How does a small protein grip a surface that offers so little grease? This site, on a MarR family winged helix-turn-helix transcriptional regulator from Micropruina sp., is rich in serines and arginines, with only scattered nonpolar side chains. Water already suits such groups, so a binder has to repay them for the water it displaces.

The target sequence: MTEQPRNEPRWLSDEQLHDWQSLVTLLMLLPPALDAQLRRDSGLNSFEYHVLARLGDRPDGALGMGELAAYTQGSPSRLSHAVGRLERAGWIERRSGEARCVNAHITPAGRRKLVETAPAHVREVRRLVIDALTPEQLRDLGVAARLVTEKLAPARTADVPTVGGCTEP

The starting design, a 68-residue minibinder: MIKLTAEEKAELYENYGENLEKNEEAYWGFVDEIAEIAEKRGLSEDEIDELFDYSKKELKELIKKKKQ

The two are predicted to dock like this:
């Protein structure tokens, strides 16, 4: 005999559950598949490749370590380990900037590694994801991913000290 | 539990403790040392995260006590 309603969450609708389950399946299958391709074809893991690619897309080839940490889903230690490996390979350099900010810079050797790696990786990304979608579906997926990512990313940069505008408001 | 040894903790405090929350170079230097320790121990990715979170918490506590 219960006099009060149960304190339950706002359960997903059948439709929401179906879509959520599809997303979970994608998140479980896609990263290992891309990681396997990168390891096989380049010796990089997926995160290392992502770091190089993001730096390579920058006009100055550089990003703040705090900004890179925001895009990891792991700890700063995981980022440091990856960057350290890339530095030992000669593909990235870390440099201190003003106010003791730390920036990662892709080197010329890192750009050559990225150019060498990208064709096979892009073919796999097209095969698994891009060519399976219409342009509208891809755009909607990208918008949704950015919205969800915004809910996740701010927590990671809260730990990184900022002095003299290393991280912009 | 995955933790720094007392010797590791003392060394990290000496090298980074006062500056850990004040400048990014010290922060990333501390992070680099944790990653190196984790590599030497053969830790998994989850164990690296655990070591980092716990070590950061411990060093913040040591900094707090030393200021008293």
């Amino acid at each position: 005999m219960t006099e009060q309603p149960r304190n339950e969450p706002r359960w997903l609708s059948d439709e929401q559950l179906h879509d959520w389950q599809s997303l979970v399946t994608l998140l479980m299958l896609l990263p290992p598949a891309l990681d396997a391709q990168l390891r096989r074809d380049s010796g990089l893991n997926s995160f290392e490749y992502h770091v190089l690619a993001r730096l390579g897309d920058r006009p100055d080839g550089a990003l703040g370590m705090g900004e890179l940490a925001a895009y990891t889903q792991g700890s700063p230690s995981r980022l440091s380990h990856a960057v350290g490996r890339l530095e030992r390979a000669g593909w990235i350099e870390r440099r201190s900037g003003e106010a003791r900010c730390v920036n990662a810079h892709i080197t010329p050797a890192g750009r050559r590694k990225l150019v060498e790696t990208a064709p096979a990786h892009v073919r796999e990304v097209r095969r698994l994801v891009i060519d399976a979608l219409t342009p509208e579906q891809l755009r909607d997926l990208g918008v949704a991913a950015r919205l969800v990512t915004e809910k996740l990313a701010p927590a990671r940069t809260a730990d990184v000290p900022t002095v003299g505008g290393c991280t912009e408001p | 539990m995955i933790k720094l040894t007392a010797e590791e903790k003392a060394e990290l405090y000496e090298n980074y403790g006062e500056n850990l929350e004040k400048n990014e170079e010290a922060y990333w230097g501390f992070v680099d040392e944790i990653a190196e320790i984790a590599e030497k121990r053969g830790l998994s990715e989850d164990e690296i995260d655990e070591l980092f979170d716990y070590s950061k918490k411990e060093l913040k506590e040591l900094i707090k006590k030393k200021k008293q």

Nothing here was measured: the structures and the effects on binding are a prediction model's guesses, though presumably sensible ones. Each mutant was made from the best design so far, the baseline, and compared with it.

The first mutant changed Tyr27 to Phe and Val31 to Ile in the binder's second helix. The starting design could not be placed reliably on the target, so neither residue had known contacts. Predicted binding stayed about the same. Removing a hydroxyl and adding a carbon left the placement just as uncertain, and both mutations were dropped.

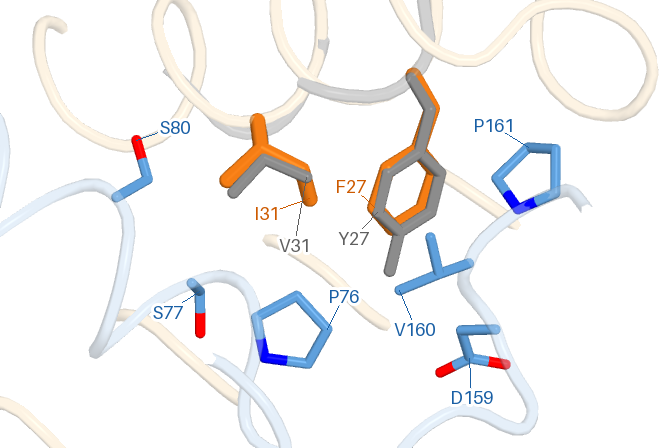
Tyr27 to Phe and Val31 to Ile near target Pro76, Ser80 and Pro161, with old side chains gray, new ones orange and target residues blue. Each close-up shows one of several predicted models, with close polar atoms joined by dashes; the description keeps to bonds found in a majority of the models.

Next came Phe52 to Tyr in the binder's third helix, again with no trustworthy contacts beforehand. This was predicted to improve binding, and the mutant became the baseline. Tyr52 rested against target Ser75, Pro76 and Ser77 and hydrogen-bonded to target Asp159. The added hydroxyl probably gave the ring a polar anchor.

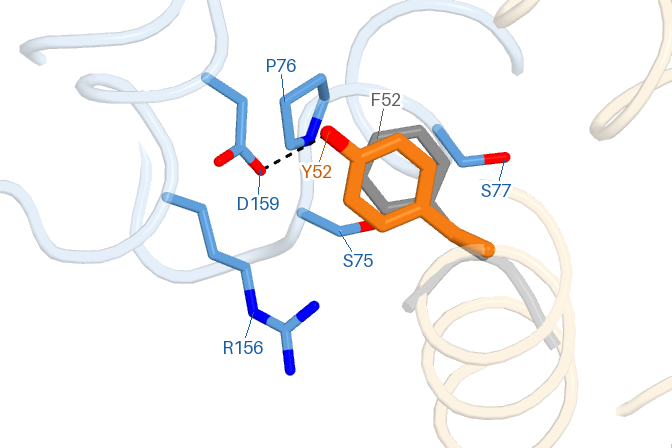
Phe52 to Tyr, with target Ser75, Pro76, Ser77 and Asp159.

One turn along, binder Lys56, which formed a salt bridge with target Asp159, was changed to Gly. The mutant was a poorer predicted binder and was discarded. It no longer docked convincingly, perhaps because glycine both removes the side chain and loosens a helix.

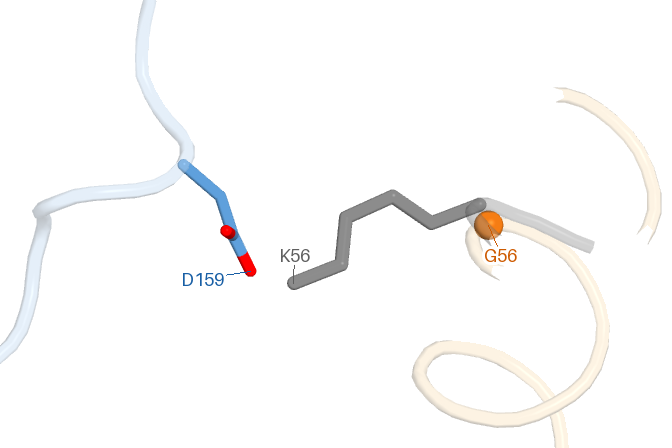
Lys56 to Gly, with target Asp159.

Asn23 to Asp altered a binder loop residue lying against target Arg100. Predicted binding was essentially unchanged, so Asn stayed. Asp23 did add a salt bridge to that arginine, but such a pair may barely repay the cost of shedding water.

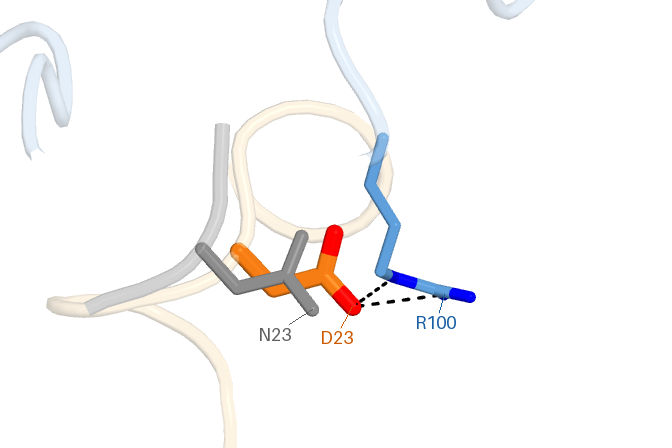
Asn23 to Asp, with target Arg100.

Glu24 to Asp shortened a side chain in the binder's second helix that had touched target Val160. The mutant was expected to be a stronger binder and became the baseline. Asp24 nestled against target Cys101 and Cys166 and hydrogen-bonded to the backbone of target Val102. Farther along, the helix gained contacts with target Ser77 and Ser80, while a few others were lost. With the charge unchanged, the shorter reach probably let the helix seat better.

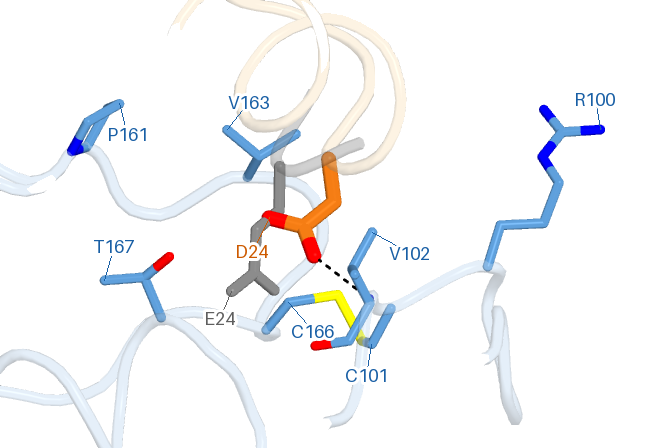
Glu24 to Asp, with target Cys101, Val102 and Cys166.

In the binder's third helix, Glu45 to Tyr was paired with Lys56 to His. The glutamate had made a salt bridge with target Arg78, and the lysine a hydrogen bond to the backbone of target Asp159. The pair made little difference to predicted binding and was not kept. Tyr45 lay against target Phe47, Arg78, His81 and Ala82 and hydrogen-bonded to target Glu48, while His56 touched target Asp159. The new contacts may simply have offset the lost ones.

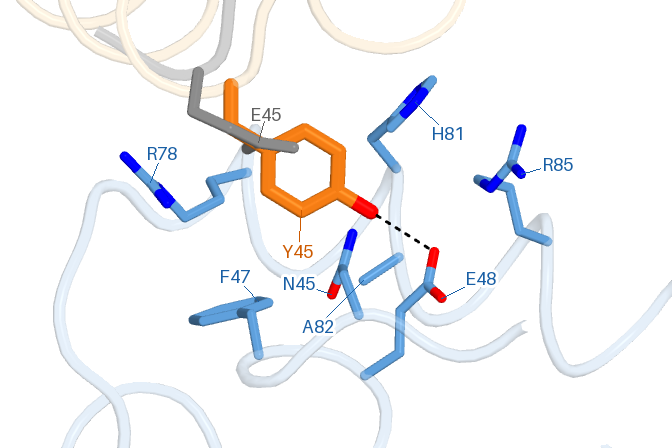
Glu45 to Tyr, with target Phe47, Glu48, Arg78 and His81.

Another mutant combined Asp24 to Gly with Ile48 to Leu. Binder Asp24 had held the backbone of target Val102, and Ile48, in the third helix, had touched target Ser77, Arg78 and His81. Together they were predicted to impair binding, and the baseline stood. Gly24 made a backbone hydrogen bond with target Arg100 in place of the aspartate's contacts, and Leu48 no longer reached target His81. Either loss could have been responsible.

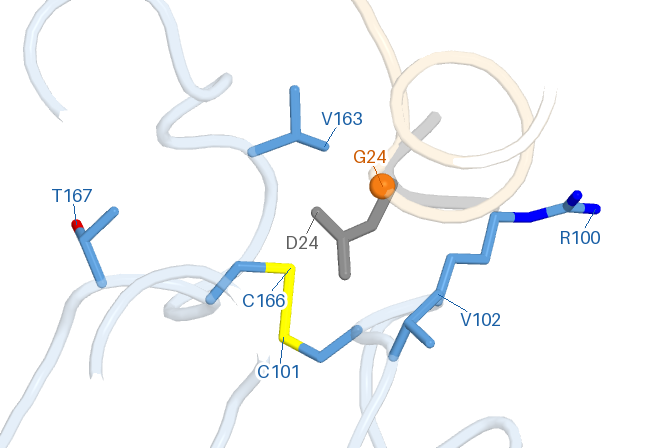
Asp24 to Gly, with target Arg100, Cys101, Val102 and Cys166.

Ala35 to Leu enlarged a residue in the binder's second helix that sat against target Ser80 and His81. This was a far poorer predicted binder and was rejected. Leucine touched the same two residues, but binder Val31 and Ile34 lost contacts with target Ser77, and binder Glu45 lost a hydrogen bond to target Arg78. The bulk probably wedged apart closely fitting surfaces.

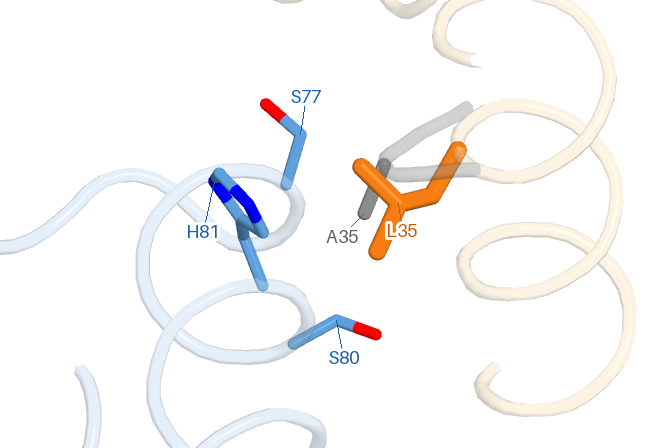
Ala35 to Leu, with target Ser77, Ser80 and His81.

Early in the same helix, Glu25, which hydrogen-bonded to target Ser96 and leaned on target Arg100, was changed to Met. Predicted binding hardly moved, and Glu remained. Methionine kept the arginine contact without the hydrogen bond, suggesting that this bond was worth little.

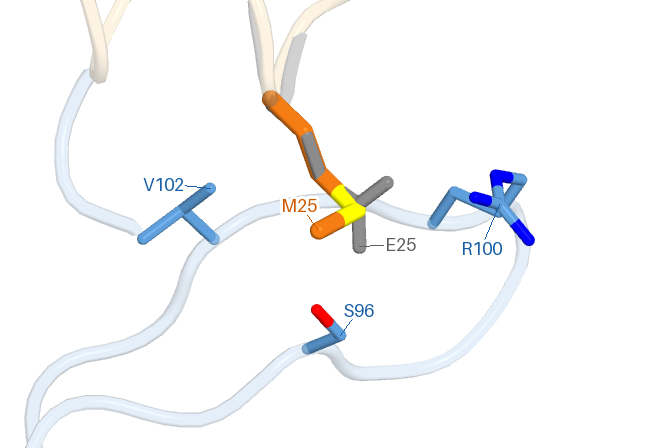
Glu25 to Met, with target Ser96, Arg100 and Val102.

Glu25 to Lys replaced that same glutamate, alongside Asn23 to Ser, where the asparagine now only grazed target Arg100 and Val163. The mutant was expected to bind about as well as the baseline, which stayed. Ser23 brushed target Val163, and Lys25 scarcely reached target Val102. Even a reversed charge at position 25 seemed tolerable in this pairing.

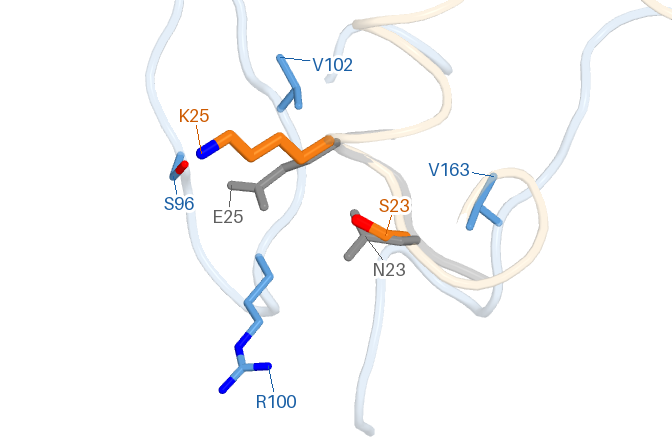
Glu25 to Lys and Asn23 to Ser, with target Ser96, Arg100, Val102 and Val163.

Asn23 to Leu was then combined with Lys56 to Tyr, replacing the loosely engaged loop residue and the lysine bonded to the backbone of target Asp159. The result was a better predicted binder, and both mutations were carried forward. Leu23 only skimmed target Val163, whereas Tyr56 lay against target Pro161, and binder Glu39 gained contact with target His81. Aromatic rings pair well with proline, making tyrosine a plausible contributor, but neither mutation was tested alone.

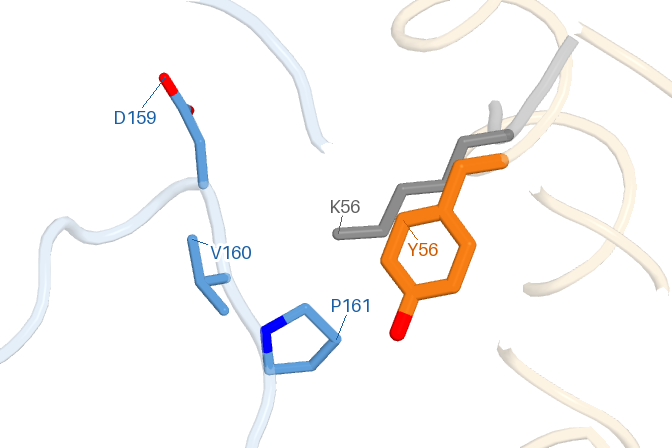
Lys56 to Tyr, with target Asp159, Val160 and Pro161.

Ile34 to Lys and Tyr52 to Trp changed both contacting helices. The isoleucine had touched target Ser77, and the tyrosine had covered target Ser75, Pro76 and Ser77. The pair was predicted to impair binding severely and was dropped. No reliable placement remained, so contacts could not explain why. A charge next to the interface or an oversized ring might each have done harm.

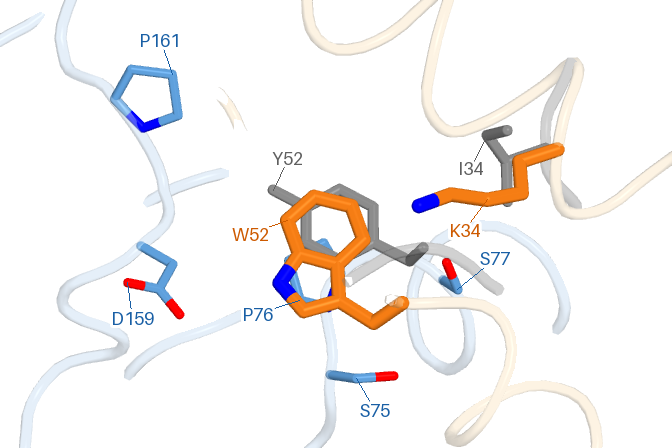
Tyr52 to Trp and Ile34 to Lys, with target Ser75, Pro76 and Ser77.

Leu23 to Asp came with Ala35 to Val. The leucine had hardly met target Val163, while the alanine sat against target Ser77, Ser80 and His81. This mutant was expected to be a stronger binder and became the baseline. Asp23 formed a salt bridge with target Arg100, and Val35 touched target Ser77 and His81. Nearby contacts rearranged: binder Val31 and Ile34 let go of target Ser77, binder Asp49 hydrogen-bonded to it, and binder Glu45 bonded to target His81. Valine may have fitted where the longer leucine could not. Still, Asp23 had been neutral only in an earlier background, so the credit could not be divided.

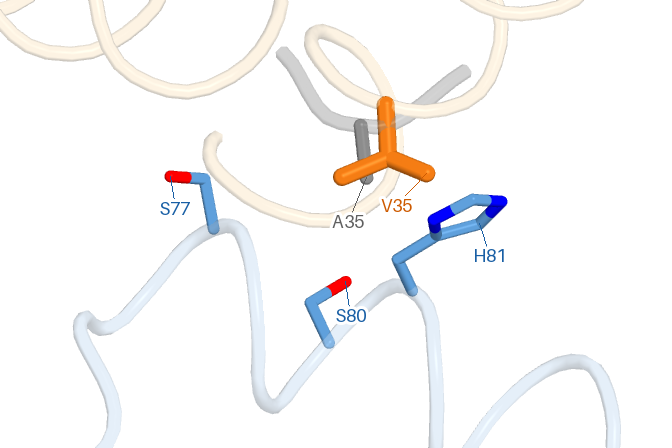
Ala35 to Val, with target Ser77, Ser80 and His81.

Glu25 to Asp was tried with Val31 to Thr. By now the glutamate contacted target Ser96 and Val102 and made a salt bridge with target Arg100, while the valine touched target Pro76 and Ser80. The mutant was a poorer predicted binder and was set aside. Asp25 kept the hydrogen bond and salt bridge but lost the close packing, and Thr31 kept the valine's neighbors. Shorter reach, or a hydroxyl beside nonpolar proline, could have been the cost.

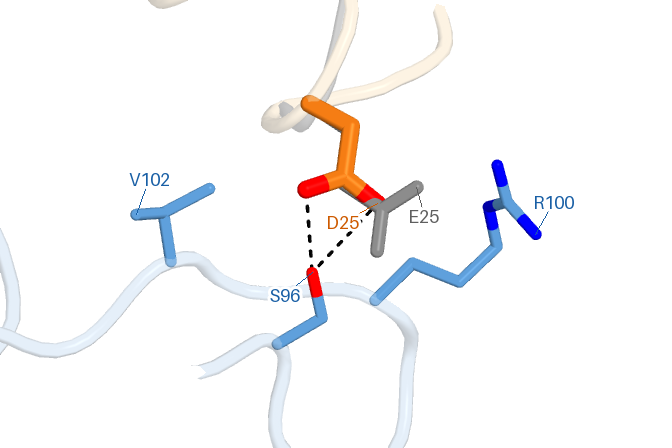
Glu25 to Asp, with target Ser96, Arg100 and Val102.

Glu25 to Asp was also paired with Glu39 to His. In the binder's second helix, Glu39 had hydrogen-bonded to target His81 and formed a salt bridge with target Arg88. This mutant was expected to be a much weaker binder and was not kept. It could not be docked with confidence, so blaming the lost charge at position 39 remains a guess.

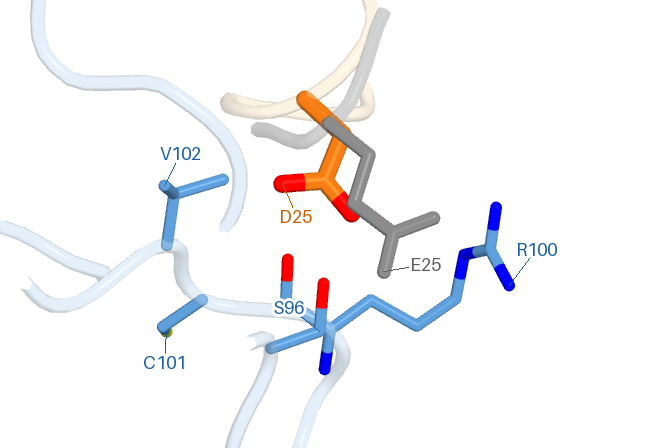
Glu25 to Asp, laid onto the baseline's pose, with target Ser96, Arg100 and Val102.

Glu21 to Ala, at a binder loop residue that just brushed target Val163, was likewise combined with Glu25 to Asp. The two were predicted to impair binding, and the baseline held. Ala21 made only glancing contacts, and Asp25 kept just its hydrogen bond to target Ser96. All three mutants carrying Asp25 fared worse, though none isolated it. Since Met and Lys had been tolerated earlier, length or helix preference may matter more here than charge.

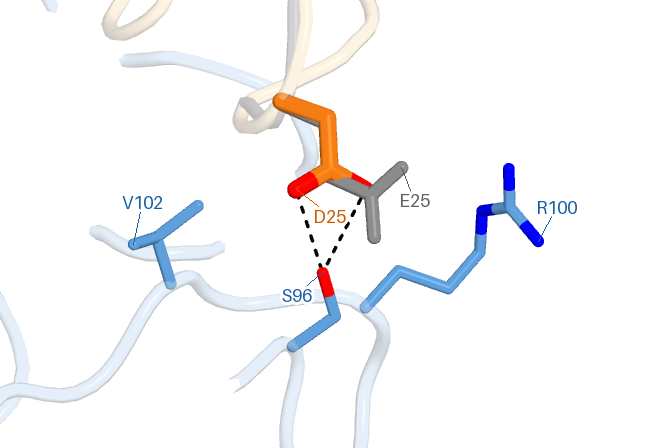
Glu25 to Asp in the mutant carrying Ala21, with target Ser96, Arg100 and Val102.

The best design overall carried Asn23 to Asp, Glu24 to Asp, Ala35 to Val, Phe52 to Tyr and Lys56 to Tyr. It was a far better predicted binder than the start, with a confidently modelled interface.

Its sequence: MIKLTAEEKAELYENYGENLEKDDEAYWGFVDEIVEIAEKRGLSEDEIDELYDYSYKELKELIKKKKQ

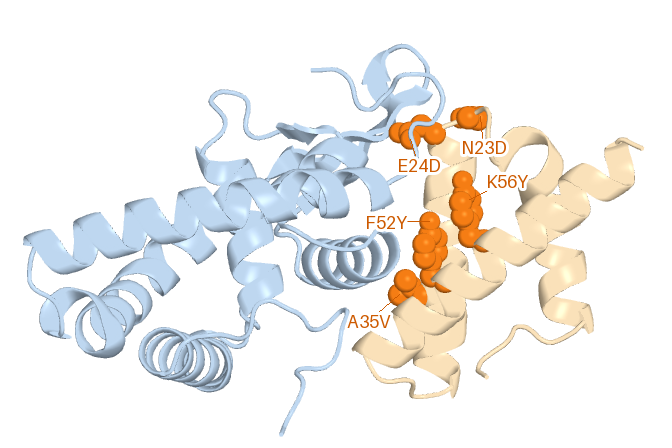
The final complex, with the target pale blue, the binder pale orange and side chains that differ from the start as orange spheres.

For this target, the predictions favored aromatic rings on the scarce nonpolar spots and acids facing the polar ones. Binder Tyr52 covered target Pro76 and Ser77, binder Tyr27 and Tyr56 met target Pro161, and binder Trp28 lay on target Met65, Pro76 and Val102. Among the binder's acids, Asp23 and Glu25 paired with target Arg100, Asp32 with target Arg94, Glu39 with target Arg88, and Glu45, Asp46 and Asp49 with target Arg78, although several of these positions were never varied.

The clearest preferences, each shown by a single mutation, were Tyr at binder position 52 and the short acid Asp at 24. Paired mutations also supported Tyr at 56 and a compact residue such as Val at 35. The predictions argued against Leu at 35 and Gly at 56. Less certainly, because they came in pairs, they disfavored Asp at 25, Gly at 24 with Leu at 48, Lys at 34 with Trp at 52, and giving up Val31 or Glu39. An extra salt bridge alone did not ensure better predicted binding, and side-chain size appeared to matter at least as much as charge.